The target is a bacterial pyridoxamine 5'-phosphate oxidase N-terminal domain-containing protein.

Target sequence: MKLSESILHVLLSAQAKALATTGPAGLNVVPVSTVRIIEDEVYLVDCFFNKTRQNLQAENEVALTFWSGLIGYQLKAETEYLSFGGAFEKISKWAQQHYPERKVHGVIKLKPVEIFDISVPRL

Starting nanobody, numbered sequentially along the chain: QVQLQESGGGLVQAGGSLRLSCKASGITVSSYNMTWYRQAPGKERELVALITIDGQEYTVDSVKGRFTISRDNVQNTVYLEMNNLKPEDTAVYYCNALDSRTGQSYWGQGTQVTVSS

A model of the two together, with the target as the first chain:
Amino acid sequence: MKLSESILHVLLSAQAKALATTGPAGLNVVPVSTVRIIEDEVYLVDCFFNKTRQNLQAENEVALTFWSGLIGYQLKAETEYLSFGGAFEKISKWAQQHYPERKVHGVIKLKPVEIFDISVPRL
Amino acid sequence: QVQLQESGGGLVQAGGSLRLSCKASGITVSSYNMTWYRQAPGKERELVALITIDGQEYTVDSVKGRFTISRDNVQNTVYLEMNNLKPEDTAVYYCNALDSRTGQSYWGQGTQVTVSS
């Protein structure tokens, strides 16, 4: 499926994001910050993952929640963990320019499967 | 007190170009997610382009390849460069600054862009 422009806007602009994974390291949830768009595909960036990286390399089903104020979504996605190739190289170069102290271990291509609106109604 | 002031709108022939500016005071544009919206008569306000704190740019499909958002941190200004303008681009263009931590946003008063055929 393709994310609507309004949902993608929240995904790109929200500071609060959390990624849930399962796999060899068990159920795990971590904050994520960086989202990159390469050729209309959405990527997360692995600079600091540990248990999450172990899970992502073994299992491809994730849930990502992201919100800004009272507007929020949960995205169910399939992932591809990449530590080589064009998208990995482009994102690694970008990260070296913007966060030179960080090492990019991999990038996570997201394939959206299902989206839920979890926004809190304003009264 | 936060203020966003848009400028650079006007009347232009189809195929022409304009550069919109959004000058900010009371905030630093590099610390906010900055967005251009537009609203044509009788239509809902719609997203045009955004630039995040991290410098990720995004433009909607209807203007992709024609419009470019950019940020000048020295001038504390966000720009929308509009090329190959079409009559359907006619609208009031608004600048928005969003603090993604709190959901607080600020709006400018808008600048009119009119594209004649």
């Amino acid at each position: 499926m393709k994310l609507s422009e309004s949902i993608l806007h929240v995904l790109l602009s929200a500071q609060a994001k959390a990624l849930a994974t399962t796999g060899p390291a068990g159920l795990n949830v971590v904050p994520v910050s960086t989202v990159r768009i390469i050729e209309d595909e959405v990527y997360l960036v692995d600079c600091f993952f540990n248990k999450t990286r172990q899970n992502l390399q073994a299992e491809n089903e994730v849930a990502l929640t992201f919100w800004s104020g009272l507007i929020g979504y949960q995205l169910k996605a399939e992932t591809e963990y990449l530590s080589f190739g064009g998208a990995f190289e482009k994102i690694s170069k970008w990260a070296q320019q913007h966060y030179p102290e960080r090492k990019v271990h991999g990038v996570i291509k997201l394939k959206p499967v299902e989206i839920f609106d979890i926004s809190v109604p304003r009264l | 007190q936060v203020q966003l002031q848009e400028s650079g709108g006007g009347l232009v022939q189809a195929g022409g170009s304009l550069r919109l500016s959004c000058k900010a005071s009371g905030i630093t544009v590099s610390s906010y997610n900055m967005t251009w919206y537009r609203q044509a008569p009788g239509k809902e306000r719609e997203l045009v382009a955004l630039i995040t704190i991290d410098g990720q740019e995004y433009t909607v499909d209807s203007v992709k390849g024609r419009f470019t958002i950019s940020r000048d941190n020295v001038q504390n200004t966000v720009y929308l460069e509009m090329n190959n303008l079409k009559p359907e681009d006619t609208a009031v263009y608004y600048c928005n600054a969003l603090d993604s931590r709190t959901g607080q946003s600020y709006w400018g008063q808008g600048t009119q862009v009119t594209v004649s055929s």

All structures and binding effects here are computed rather than measured, and they may be mistaken.

What happens when the starting nanobody, our first baseline, receives T52S+S100R?

Result: The pair is strongly disfavored by the calculation. In the baseline, T52 in CDR2 rests against the target's L12, and S100 in CDR3 against its A14 and Q15. The variant has no reliable pose. Losing a methyl group beside L12 or crowding the loop with arginine could be responsible, but the two cannot be separated.

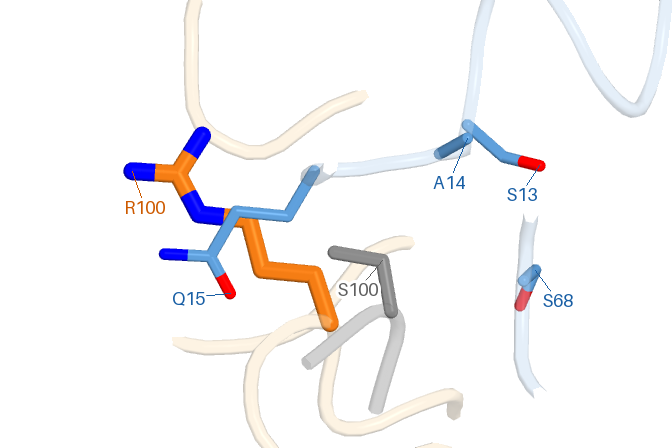
S100R is shown near the target's S13, A14, Q15 and S68, with the old side chain gray, the new one orange and target residues blue. Throughout, dashed lines are the polar contacts of just the one model drawn; some don't hold up in repeat predictions, and the text doesn't count them.

How does N33R, in CDR1, fare?

Result: Predicted binding is greatly reduced. N33 lies against the target's helical S13 and hydrogen-bonds to its backbone. With arginine, the model cannot place the nanobody with confidence, which suggests that a long, charged side chain fits this close approach poorly.

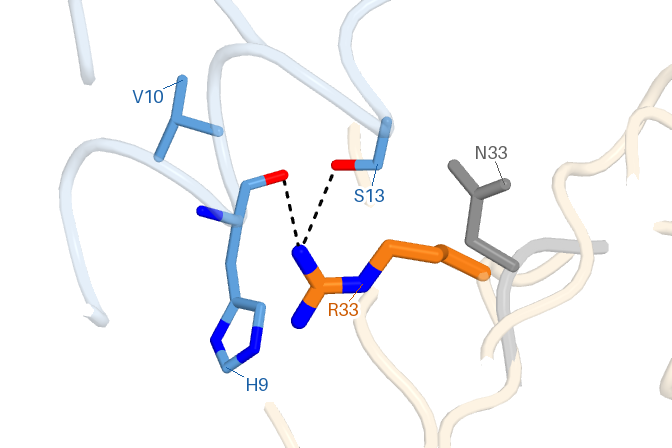
N33R is shown with the target's H9, V10 and S13.

What does Y58D+R101V do?

Result: By the model, this variant is much less likely to bind. Y58 in CDR2 covers the target's L8 and L12, while R101 in CDR3 touches its Q15. No dependable pose remains. A carboxylate facing two leucines is a plausible cost, although R101V may contribute too.

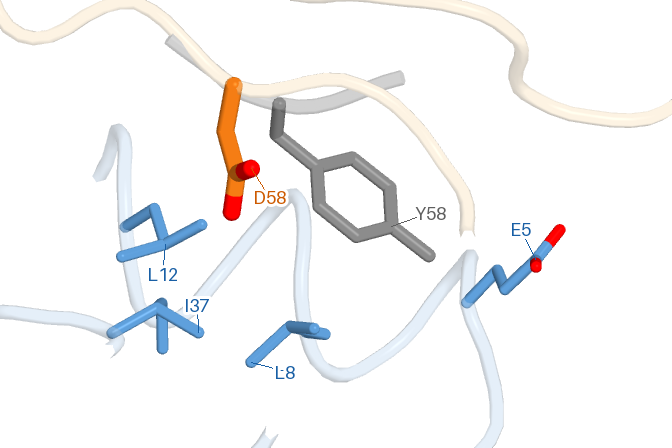
Y58D is shown with the target's E5, L8, L12 and I37.

What about N33H+Y58L?

Result: Predicted binding is improved, and this becomes the baseline. H33 keeps the asparagine's contact with the target's S13, including the hydrogen bond to its backbone. L58 meets the target's L8 and L12, as tyrosine did, and adds H9, while the binder's Q56 now reaches L12. A branched aliphatic side chain may nest better against this helix, but this step alone cannot divide the credit.

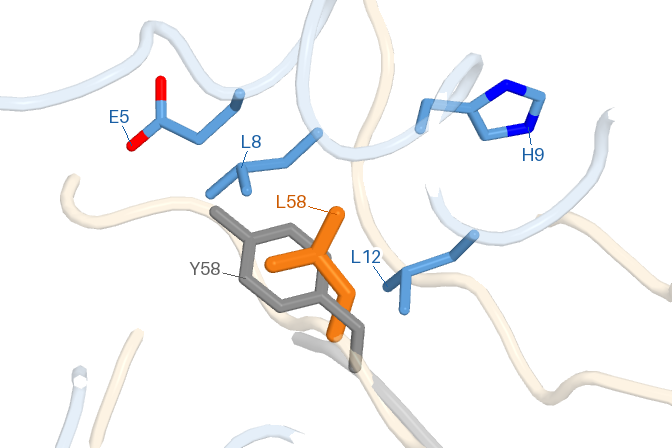
Y58L is shown with the target's E5, L8, H9 and L12.

How does the model respond to L58F?

Result: The replacement is disfavored. Phenylalanine still covers the target's L8 and L12 but trades H9 for E5. Elsewhere, the binder's T35 loses a hydrogen bond to H9, and its L47 loses contact with E5. Both side chains are hydrophobic, so shape probably matters: the rigid ring may disturb how neighboring residues meet the helix.

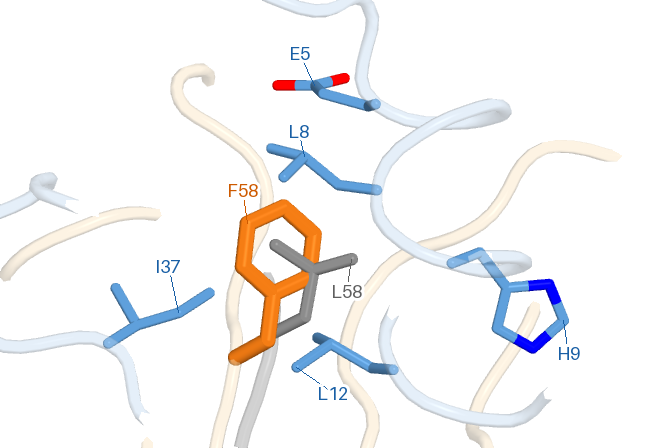
L58F is shown with the target's E5, L8, H9, L12 and I37.

What follows from G55D in CDR2?

Result: The calculation favors it, and D55 joins the baseline. Glycine only grazes the target's R36. Aspartate instead lies against H98, on another target helix, and forms a hydrogen bond with it. A short carboxylate is a good partner for a histidine ring, and this added contact probably explains the gain.

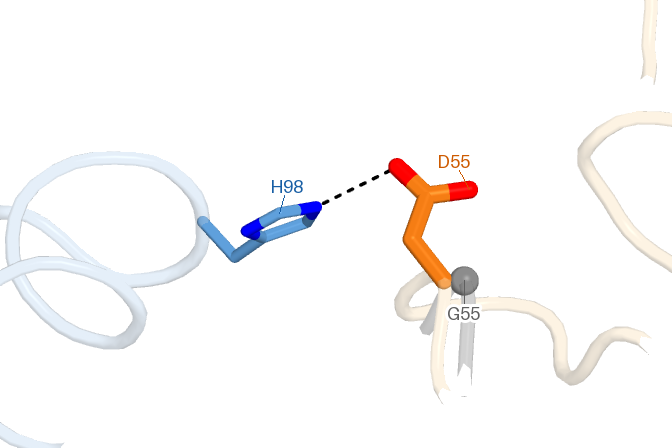
G55D is shown with the target's H98.

What if L58Y restores the original tyrosine?

Result: Predicted binding is reduced. Tyrosine contacts the target's L8 and L12 but not H9. The binder also loses the hydrogen bond from T35 to H9, L47's contact with E5 and Q56's with L12. The pattern resembles that of phenylalanine. Because H33 stays in place, this step supports a benefit from leucine itself, while the separate value of N33H remains unknown.

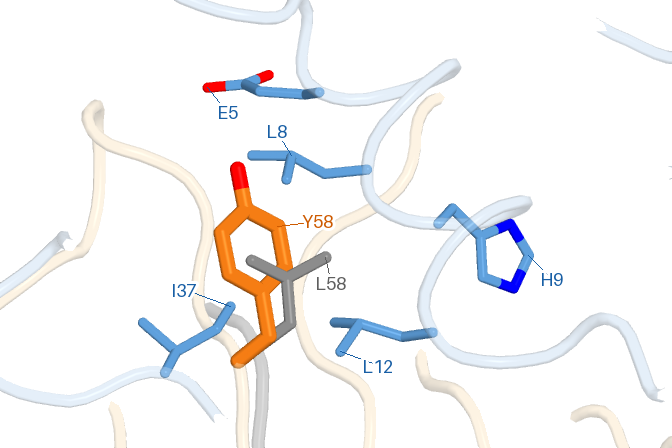
L58Y is shown with the target's E5, L8, H9, L12 and I37.

What is the effect of Q56Y, also in CDR2?

Result: The variant is far less likely to bind, by the model. Q56 touches the target's L12, R36 and I37, hydrogen-bonding to R36 and to the backbone of I37. Tyrosine contacts L8 and I37 without those bonds, and the nanobody shifts.

In the new pose, the binder's I53 meets R36 and W94, and its D54 forms a salt bridge with R36, but H33, T35 and L47 lose their links to S13, H9 and E5, respectively. Glutamine's amide, able to both donate and accept hydrogen bonds, seems to anchor the binder at the target's strand.

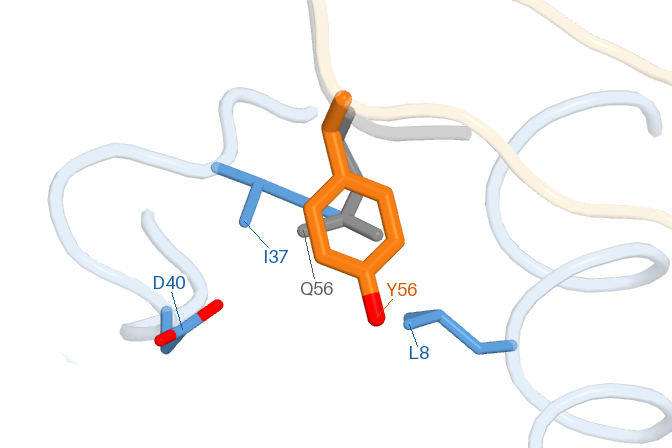
Q56Y is shown with the target's L8, I37 and D40, with the old binder laid onto the new pose.

How does L98K, in CDR3, compare with the baseline?

Result: It is favored by the calculation and carried forward. Leucine makes only glancing contact with the target's S13, whereas lysine hydrogen-bonds to S68 on a strand. The binder's T35 also gains packing against H9, and its D54 against H98. Lysine's long, flexible chain and terminal amine appear to reach a polar partner that leucine cannot use.

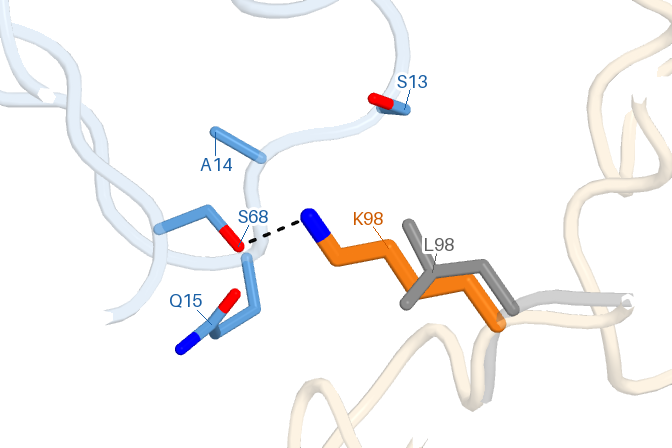
L98K is shown with the target's S13, A14, Q15 and S68.

What happens with L50E in CDR2?

Result: Predicted binding is reduced. L50 sits against the target's H9 and L12. Glutamate keeps H9 and hydrogen-bonds to it, but lets go of L12, which the binder's H33 now touches. T35 loses both its bond and its packing with H9, and L47 loses E5. The new hydrogen bond apparently does not repay the lost hydrophobic contact and the disturbance around it.

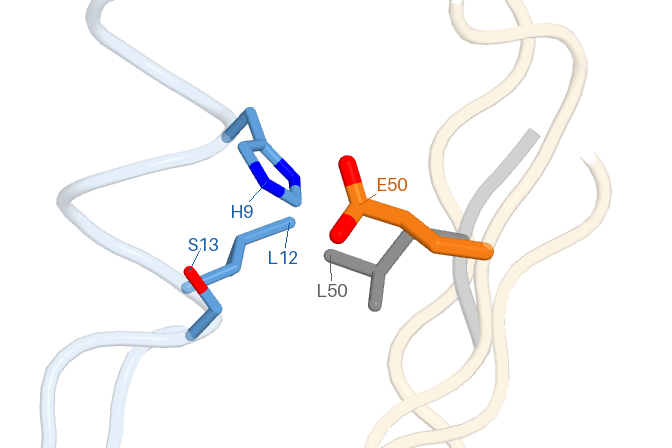
L50E is shown with the target's H9, L12 and S13.

Does D99N, in CDR3, make a difference?

Result: Predicted binding is essentially unchanged, so the baseline keeps D99. Neither aspartate nor asparagine makes a lasting contact with the target here, which fits the indifference to removing the charge.

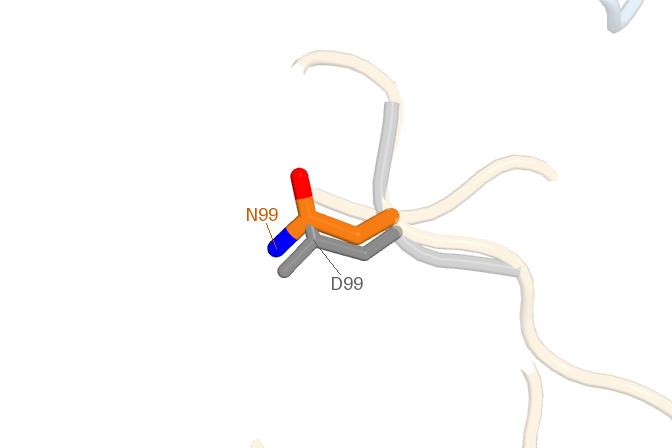
D99N is shown with no target residue close enough to be drawn.

Where does D54T, in CDR2, lead?

Result: The calculation disfavors it. D54 nestles against the target's W94, H98 and Y99, hydrogen-bonding to Y99 and making backbone hydrogen bonds with W94 and H98. Threonine stays against W94 and Y99, but loses H98 and the bond to Y99, and its backbone bonds now go to R36 and W94. The binder's D55 also loses packing on H98, and Q56 its bond to R36. Aspartate seems to organize the contacts of this whole turn.

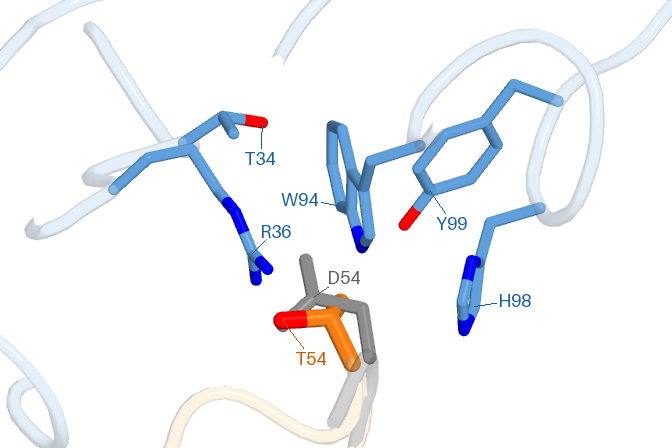
D54T is shown with the target's T34, R36, W94, H98 and Y99.

What comes of L58N?

Result: Predicted binding is sharply reduced. L58 packs against the target's L8, H9 and L12, and with asparagine the model finds no trustworthy pose. The two side chains are similar in size, so polarity is the likely problem: an amide gives up water to lie against leucines that offer it no hydrogen bonds.

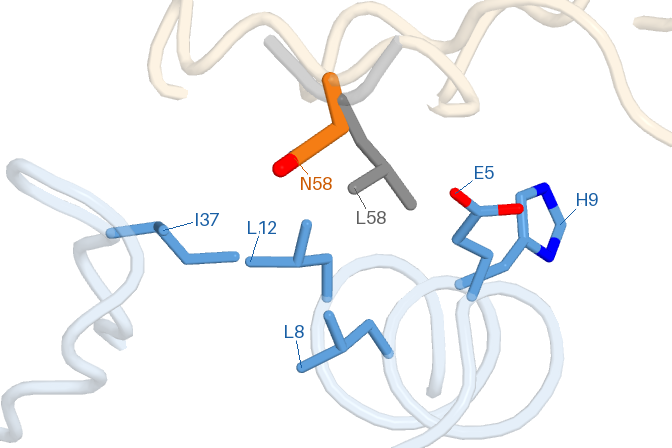
L58N is shown with the target's E5, L8, H9, L12 and I37, with the variant laid onto the earlier design's pose.

How is L50F received?

Result: By the model, this variant is less likely to bind. Phenylalanine keeps leucine's contacts with the target's H9 and L12 and adds S13. The contacts do not explain the decline, though the larger ring may fit awkwardly.

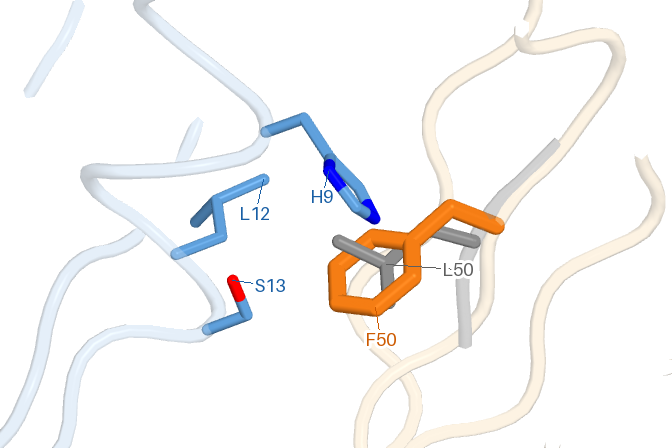
L50F is shown with the target's H9, L12 and S13.

And L50S?

Result: It is disfavored by the calculation. Serine loses the target's L12 and only brushes H9. The binder's H33 picks up L12 and its Y37 hydrogen-bonds to H9, but T35 loses its own bond to H9. Serine probably leaves the space underfilled. Taken with glutamate and phenylalanine, this suggests a preference for a medium-sized aliphatic side chain.

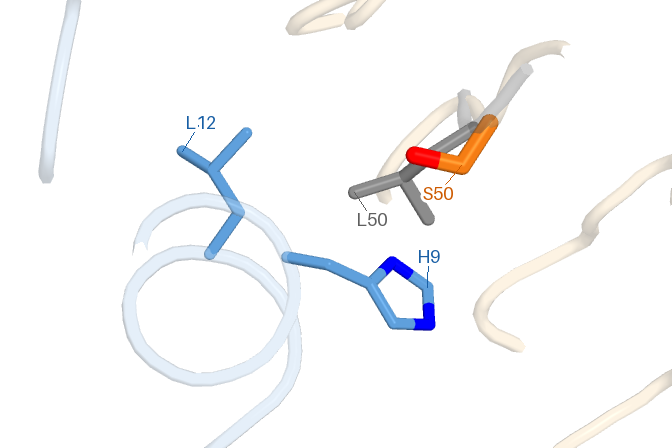
L50S is shown with the target's H9 and L12.

What does the model make of D54N+S100M?

Result: Predicted binding is greatly reduced. N54 retains the target's W94 and Y99, including the hydrogen bond to Y99, but like threonine it loses H98 and gains a backbone bond with R36. Where S100 scarcely reaches the target's Q15, M100 lies against S13 and Q15 and makes a backbone hydrogen bond with Q15. Meanwhile, the binder's T35 loses H9 and its L47 loses E5. Neither replacement is tested alone, so the cost cannot be assigned.

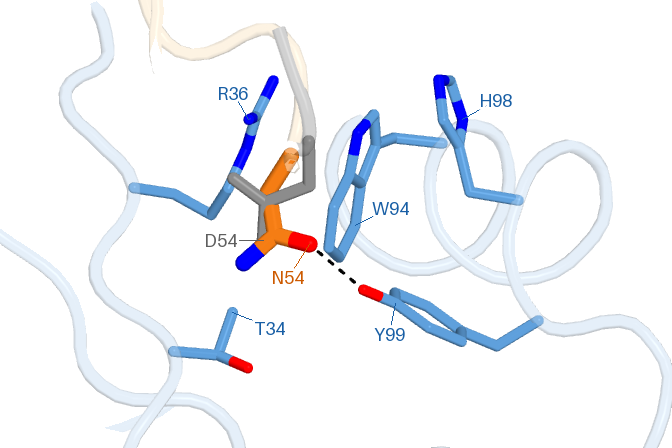
D54N is shown with the target's T34, R36, W94, H98 and Y99.

The best design overall carries N33H+G55D+Y58L+L98K. It has a confidently modelled interface and is much more likely to bind than the starting nanobody, by the model.

Final sequence: QVQLQESGGGLVQAGGSLRLSCKASGITVSSYHMTWYRQAPGKERELVALITIDDQELTVDSVKGRFTISRDNVQNTVYLEMNNLKPEDTAVYYCNAKDSRTGQSYWGQGTQVTVSS

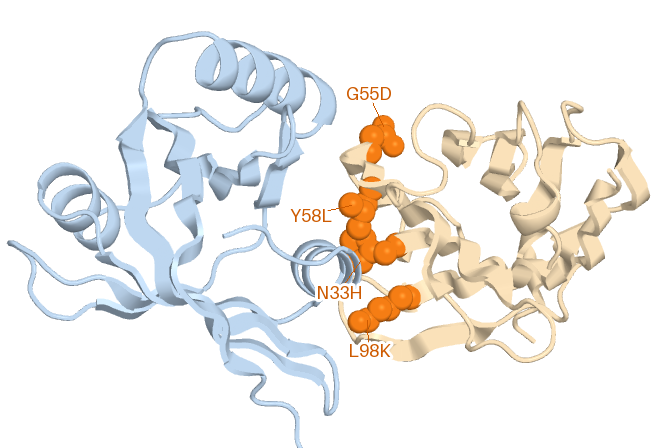
The whole final complex is shown with the target pale blue, the binder pale orange and the side chains that differ from the start as orange spheres.

What, then, does this target want from a binder? Against its helical L8, H9 and L12, the predictions favor leucine at binder positions 50 and 58, over both the aromatic and the polar alternatives tried. Around these, the binder's T52 touches L12, H33 touches S13, and T35 hydrogen-bonds to H9, a bond lost in several disfavored variants. In the framework, L47, V60 and D61 meet the target's E5, and K64 forms a salt bridge with its D40.

Beyond that helix, the predictions favor specific polar partners from the binder: aspartate at 54 for W94, H98 and Y99, aspartate at 55 for H98, glutamine at 56 for R36 and the I37 backbone, and lysine at 98 for S68. They argue against arginine at 33, threonine at 54 and tyrosine at 56, while position 99 accepts aspartate or asparagine. An extra contact is favored here when the existing ones around it survive, and even then, as L50F shows, it is no guarantee.